# Design review: a nanobody against an RsbRD N-terminal domain protein

Target, an RsbT co-antagonist RsbRD N-terminal domain-containing protein from Desulfovibrionales: MELQKFLTDNHHAICAQWAEAIIKTYPEEGAKFFSGSSNQFANPVGHTFRNNVERIYKILLSQADVAECSTDLDGILRIRAVQGFAPSVALSFLPALKEIVRRQLEKAYPAEQPDSMLYDWNTRVDRLTMLGFDLYMNCRELLWKQKANQLYSRTHKLLERANLLKDEEVAG

Starting nanobody, numbered sequentially rather than by an antibody scheme: QVQLVESGGGLVQAGGSLRLSCAASGSILFILNMGWYRQAPGKQRELVAAINSDGDIYYADSVKGRFTLSRDNAKNTVYLQMNSLKPEDTAVYYCNVIGDGIYWGQGTQVTVSS

The predicted pose of the binder on its target:
């Protein structure tokens, strides 16, 4: 049995389960919405999750550096950052890929020991998870910068109004 | 604060044409899709056309072949060219952007007289 051929042949099943791992982190209303019959253009978030995990999976199957996943992974993680997920929840789908692949391999080849075959694959997924952490933190930092700039702008306006009101109060 | 500025609505005779435009102003961190919904009196708001970040375009079956959606990425602007208009197209048309949030325009009335 060759792991690369197995991962390629089971691409659709693994990616479907991987996208589901993201969807399962949502409360019941959100999960229902993503699995409902709504047009994917009316709900592009679910579409992004499914498309981007497929693209990431193809890169993981190649010999490419994990860093090449950055654009597709950022597309998922920026959505989850604006939705306010804790980092452990937002990133949880990344290590979940290891268990998804392990369970698929055990189902297909129950007499074999899959852990010995999966060391290099799991190491790639671990590196992907660390990349995800960096990207998620960058997204959160940008959101905090935006909030800080809004606060700075409001404080500056309040100082201007106070100075103007101070001048008018002296006159009256 | 993000604002969607719509223009191009109005009254037109059946068979006529209108072109709607929607420009997003303000700071949007990222855009997943842009498009148009419409709502006729007493009916639910329905998706008319949308374009995603990959350039894929959706049209509702009722408007395919008559409406054309296009986008100017440099201006964050989307256009809806509406040809061969029917009285059934009468509705308030709403610009919609889905991205770092869900944003709606105020709506522009399109009225098609028979």
């Amino acid at each position: 049995m060759e792991l690369q051929k197995f991962l390629t042949d089971n691409h659709h099943a693994i990616c479907a389960q991987w996208a589901e791992a993201i969807i399962k982190t949502y409360p019941e209303e959100g999960a229902k919405f993503f699995s409902g019959s709504s047009n994917q253009f009316a709900n592009p978030v679910g579409h992004t999750f499914r498309n981007n995990v497929e693209r990431i999976y193809k890169i993981l199957l190649s010999q490419a550096d994990v860093a090449e996943c950055s654009t597709d992974l950022d597309g998922i993680l920026r959505i989850r950052a604006v939705q306010g997920f804790a980092p452990s929840v937002a990133l949880s789908f990344l290590p979940a890929l290891k268990e998804i692949v392990r369970r698929q391999l055990e189902k297909a080849y129950p007499a074999e020991q899959p852990d010995s075959m999966l060391y290099d694959w799991n190491t790639r997924v671990d590196r992907l998870t660390m990349l995800g952490f960096d990207l998620y933190m960058n997204c959160r930092e940008l959101l905090w910068k935006q909030k800080a700039n809004q606060l700075y702008s409001r404080t500056h306006k309040l100082l201007e109004r106070a100075n103007l009101l101070k001048d008018e109060e002296v006159a009256g | 604060q993000v604002q969607l500025v719509e223009s191009g609505g109005g009254l037109v005779q059946a068979g006529g044409s209108l072109r709607l435009s929607c420009a997003a102003s303000g700071s949007i961190l990222f855009i997943l899709n842009m498009g148009w919904y419409r709502q006729a009196p007493g009916k639910q708001r329905e998706l008319v056309a949308a374009i995603n970040s990959d350039g894929d375009i959706y049209y509702a079956d009722s408007v395919k072949g008559r409406f054309t959606l296009s986008r100017d990425n440099a201006k964050n602007t989307v256009y809806l060219q509406m040809n061969s208009l029917k009285p059934e197209d009468t509705a308030v048309y709403y610009c919609n952007v889905i991205g770092d949030g869900i944003y709606w325009g105020q709506g522009t009335q399109v009225t098609v007289s028979s």

The site combined a target loop, N39 to A42, with helical surfaces carrying P44, V45, R78, I79, V82 and L143. The nanobody's CDR2 and framework residue L47 surrounded target F41, while CDR1 lay mostly along the helices. All structures and effects here were predicted, not measured, and real binding may differ.

Each variant was built on and compared with the reference, the best design up to that point.

## The helical face

D100P, in CDR3, scored far below the starting design. The aspartate had only grazed target V82, and the variant could not be placed reliably, so the contacts did not explain the drop.

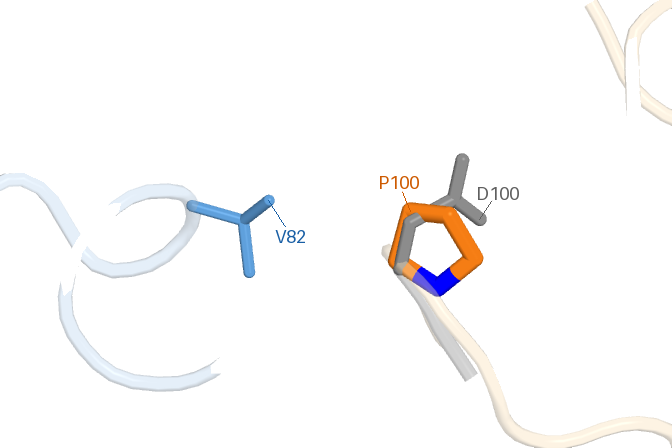
D100P beside target V82, overlaid on the earlier pose, with the old side chain gray, the new one orange and target residues blue. Only one of the repeated predictions is pictured each time, with dashes for its possible hydrogen bonds; the description keeps to bonds found in a majority of the models.

L29F+I57S was predicted to leave binding about unchanged. The larger ring at CDR1 position 29 kept target L143 and reached L142, while position 57 still only brushed target F41. Small contact shifts around the target loop brought no net gain, and the reference stayed.

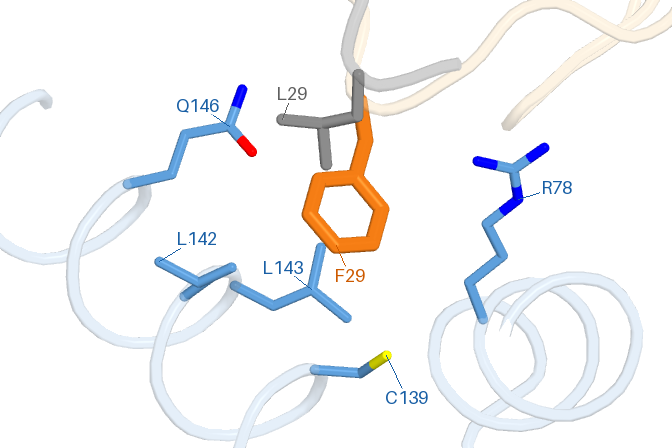
L29F near target L142, L143 and Q146.

S27F+F30G+Y58L+D100T was expected to hurt badly, and it yielded no dependable pose. It removed the F30 ring from target R78, I79 and V82 and the Y58 ring from target F41. Losing that nonpolar surface was a plausible cause, though no swap was isolated.

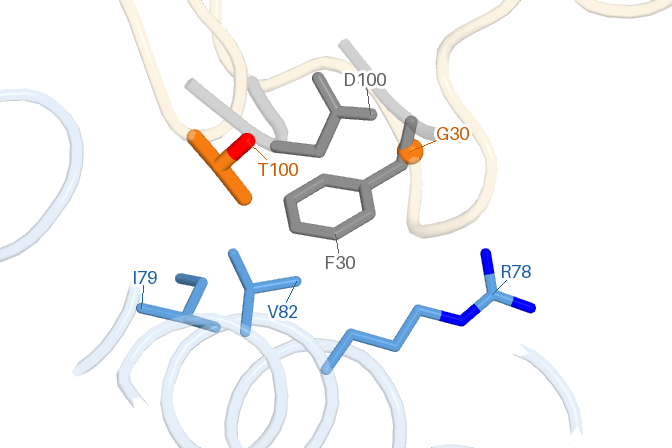
F30G and D100T with target R78, I79 and V82.

## The F41 loop and neighboring helices

N33T, in CDR1, was predicted to boost binding and became the reference. Asparagine had hydrogen-bonded to the backbone of target F41; threonine kept that bond and also nestled against F41 and P44. Its combination of a hydroxyl and a methyl group probably suited a spot where polar backbone adjoined nonpolar rings.

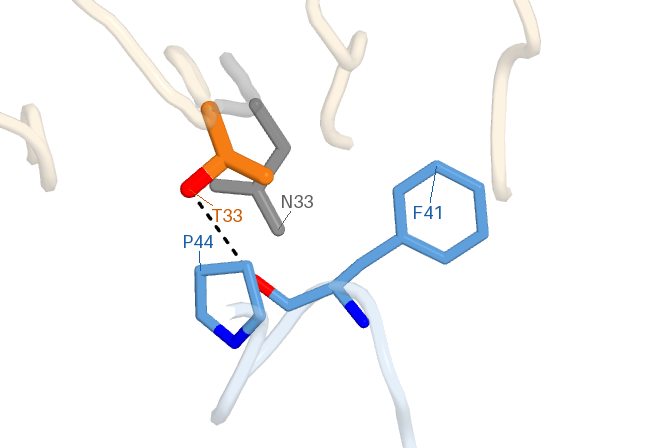
N33T beside target F41 and P44.

L29N+F30K+I51V+D100Y scored far below the new reference, with no trustworthy placement. Binder L29 had rested against target L143 and Q146, and F30 against R78, I79 and V82. Both became polar, and the lysine may have been repelled by R78, but the causes could not be separated.

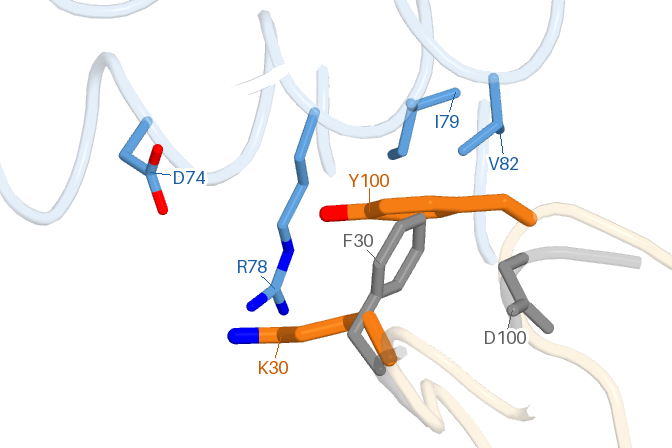
D100Y and F30K overlaid on the earlier pose, near target D74, R78, I79 and V82.

D54S+D56E+Y58F+G101R was predicted to diminish binding. CDR2 positions 56 and 58 still touched target F41, and positions 54 and 101 made no stable contact before or after. The contacts left the decline unexplained.

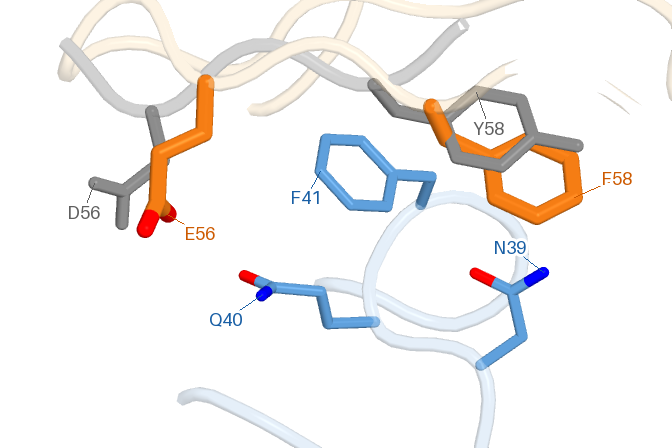
Y58F and D56E by target N39, Q40 and F41.

For F30Y+S53D, the prediction was a large loss of binding. Tyrosine retained the phenylalanine's contacts with target R78, I79 and V82, and the new CDR2 aspartate came just within reach of R78. Opposite charges in proximity evidently did not guarantee a gain, and neither swap could be singled out.

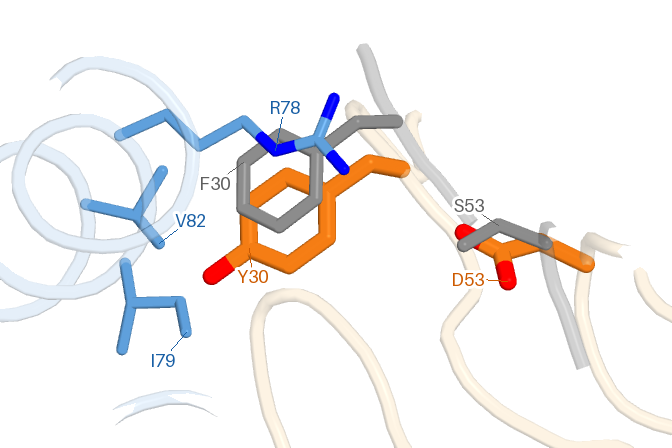
F30Y and S53D near target R78, I79 and V82.

L29P+I98T was expected to hurt severely, and its pose was uncertain. Binder L29 had covered target L143 and Q146, and CDR3's I98 had lain against P44. Proline may have distorted CDR1, while threonine offered P44 less nonpolar surface.

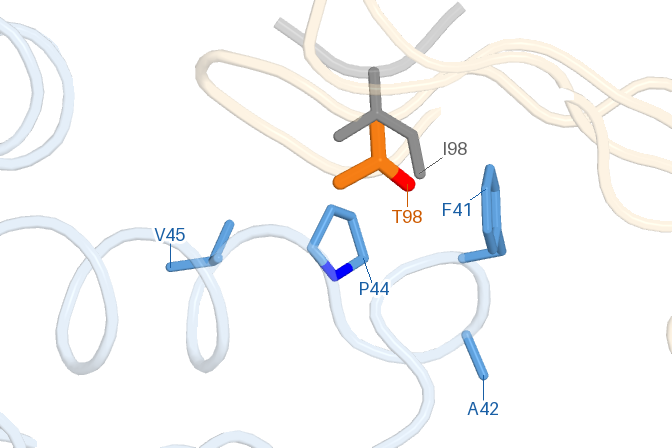
I98T with target F41, A42, P44 and V45.

## CDR3 and the V82 helix

D100P+G101L scored above the reference and replaced it. Where aspartate had skimmed target V82, proline sat against I79 and V82, with a backbone hydrogen bond to Q83. Leucine added a V82 contact that glycine had lacked. In CDR1, L32 gained target V45 and F30 gave up V82.

D100P alone had fared very poorly in the starting design, so its value apparently depended on L101, T33 or both.

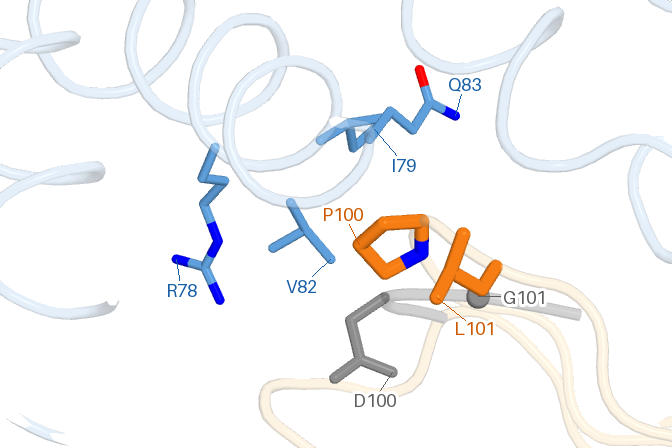
D100P and G101L by target I79, V82 and Q83, with the old binder overlaid on the new pose.

P100Y was predicted to diminish binding sharply. Tyrosine kept target V82 but lost I79 and the bond to Q83, and binder F30 also lost I79. This lone swap suggested that proline's compact ring and constrained backbone fitted here better than a bulky aromatic.

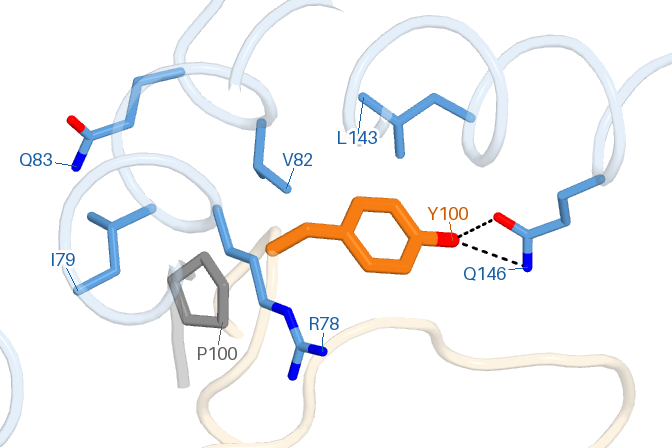
P100Y near target I79, V82 and Q83.

T33N+D54N+G99D+P100Y fell far below the reference and had no convincing pose. It undid the favorable threonine and repeated the damaging tyrosine, which may have been enough. It also put a charge at position 99, which had lightly touched nonpolar target V45.

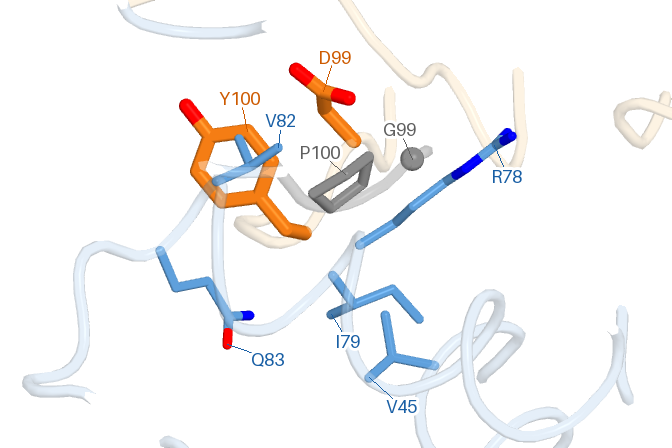
P100Y and G99D with target V45, I79, V82 and Q83.

## From the rim to the P44 patch

S27Q scored level with the reference and was not kept. Serine and glutamine each hydrogen-bonded to target Q150, suggesting that this edge of CDR1 accepted either polar length. A new bond from binder N52 to target Q40 brought no evident benefit.

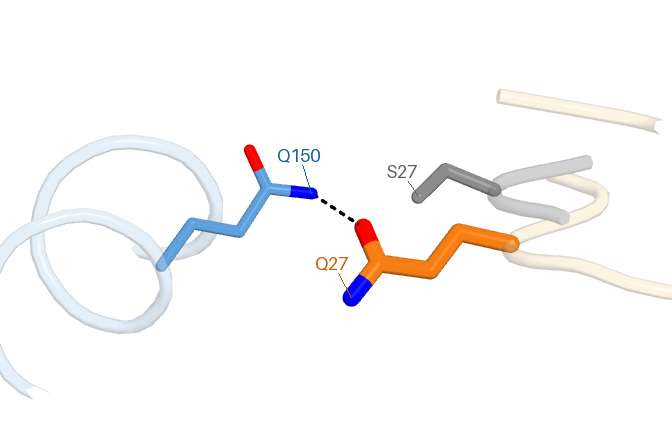
S27Q beside target Q150.

F30G+T33E+I57T+P100E was expected to hurt greatly, and no reliable complex emerged. It stripped the ring from target R78 and I79, and introduced acids where T33 had met F41 and P44 and where P100 had met I79 and V82. Charges probably suited those nonpolar surfaces poorly.

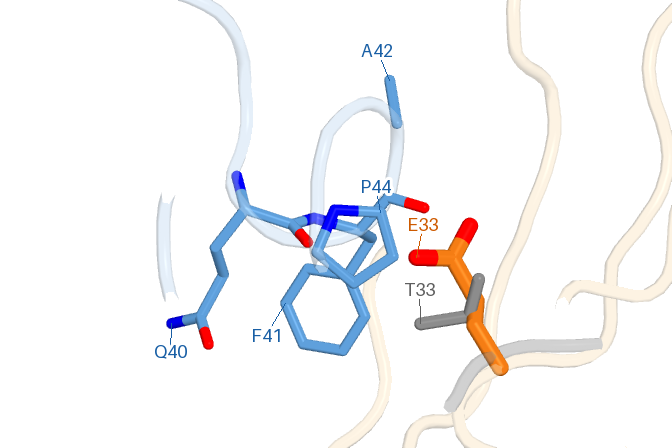
T33E overlaid on the earlier pose, near target Q40, F41, A42 and P44.

L32F+D56H+I57T+I98Y also scored far lower, without a credible pose. Binder L32 had fitted against target P44 and V45, and I98 against A42 and P44. Aromatic rings at both positions may have crowded this patch, although the CDR2 swaps beside F41 could have contributed.

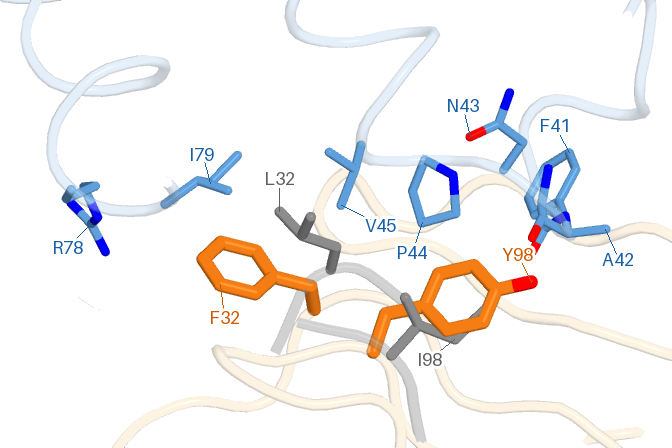
I98Y and L32F overlaid on the earlier pose, around target A42, P44 and V45.

## CDR1 and CDR2 across the site

L29R+F30Y+I57Y+Y58W was expected to help and became the reference. Arginine lost the leucine's contact with target V82 but kept L143 and hydrogen-bonded to Q146, as a long side chain with a polar tip can. Y30 kept target R78 and traded I79 for V82. W58 stayed against target F41 but no longer touched N39, Y57 remained peripheral, and binder L47 gained target A42.

No swap could take sole credit. F30Y had scored very poorly alongside S53D, so either that aspartate or the different background probably mattered.

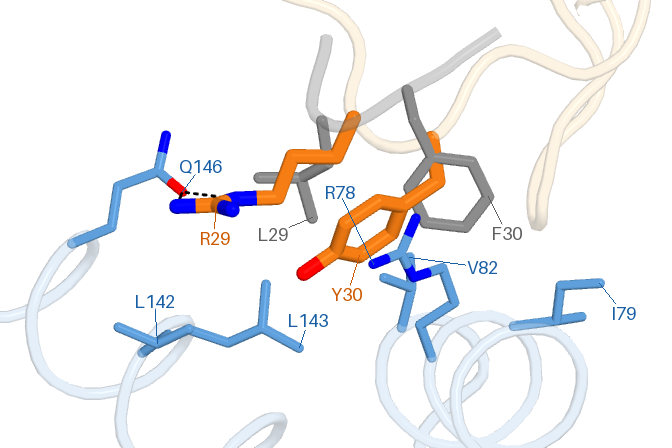
L29R and F30Y with target R78, V82, L143 and Q146.

Y30L+N52S+W58P+G99A was predicted to diminish binding heavily and could not be positioned with confidence. It removed the aromatic rings facing target R78, V82 and F41, and shortened N52, another neighbor of F41. Lost coverage, or proline straining CDR2, could have been responsible.

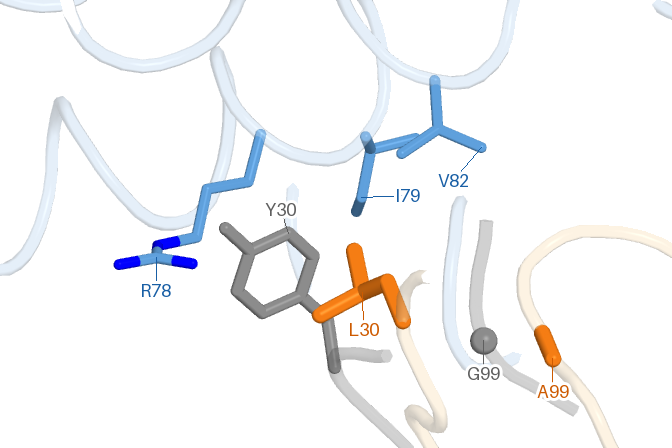
Y30L and G99A near target R78, I79 and V82.

Y30H+L32M+Y57W+I98S scored below the reference. H30 kept target V82 but exchanged R78 for L143, while M32 kept P44 and exchanged V45 for I79. S98 still touched P44, W57 stayed marginal, and binder I102 picked up target F33. Binder R29 lost both L143 and its bond to Q146, so a rearranged CDR1 may have been the cost.

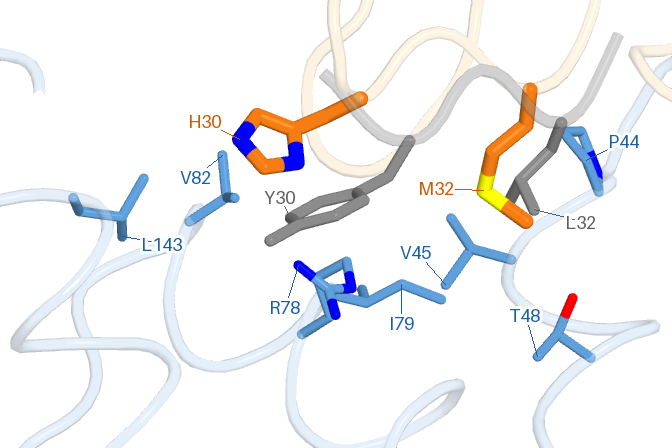
L32M and Y30H among target P44, V45, R78, I79, V82 and L143.

## What the target wants

The best design carried L29R+F30Y+N33T+I57Y+Y58W+D100P+G101L. It scored far above the start, with a confidently modelled interface.

Final nanobody: QVQLVESGGGLVQAGGSLRLSCAASGSIRYILTMGWYRQAPGKQRELVAAINSDGDYWYADSVKGRFTLSRDNAKNTVYLQMNSLKPEDTAVYYCNVIGPLIYWGQGTQVTVSS

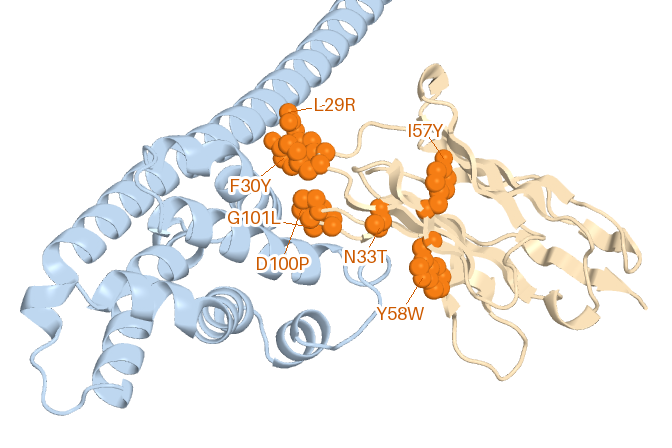
The final complex, with the target pale blue, the binder pale orange and side chains that differ from the start as orange spheres.

The predictions favored enclosing target F41 with binder L47, A50, N52, D56 and an aromatic at 58. They favored threonine at 33, which both bonded to the F41 backbone and touched the F41 and P44 rings. Around target P44 and V45, the best designs kept the aliphatic L32 and I98.

Along the helices, they favored phenylalanine or tyrosine at 30 against target R78, and P100 together with L101 over V82, with P100 also reaching I79 and Q83. Position 29 accepted leucine, phenylalanine or arginine against target L143, and binder positions 27 and 57 appeared permissive.

The clearest swap to avoid was P100Y. With less certainty, since the swaps came in groups, the predictions also disfavored losing the ring at 30 or 58, placing acids at 33, 99 or 100, and crowding target P44 with aromatics at 32 and 98.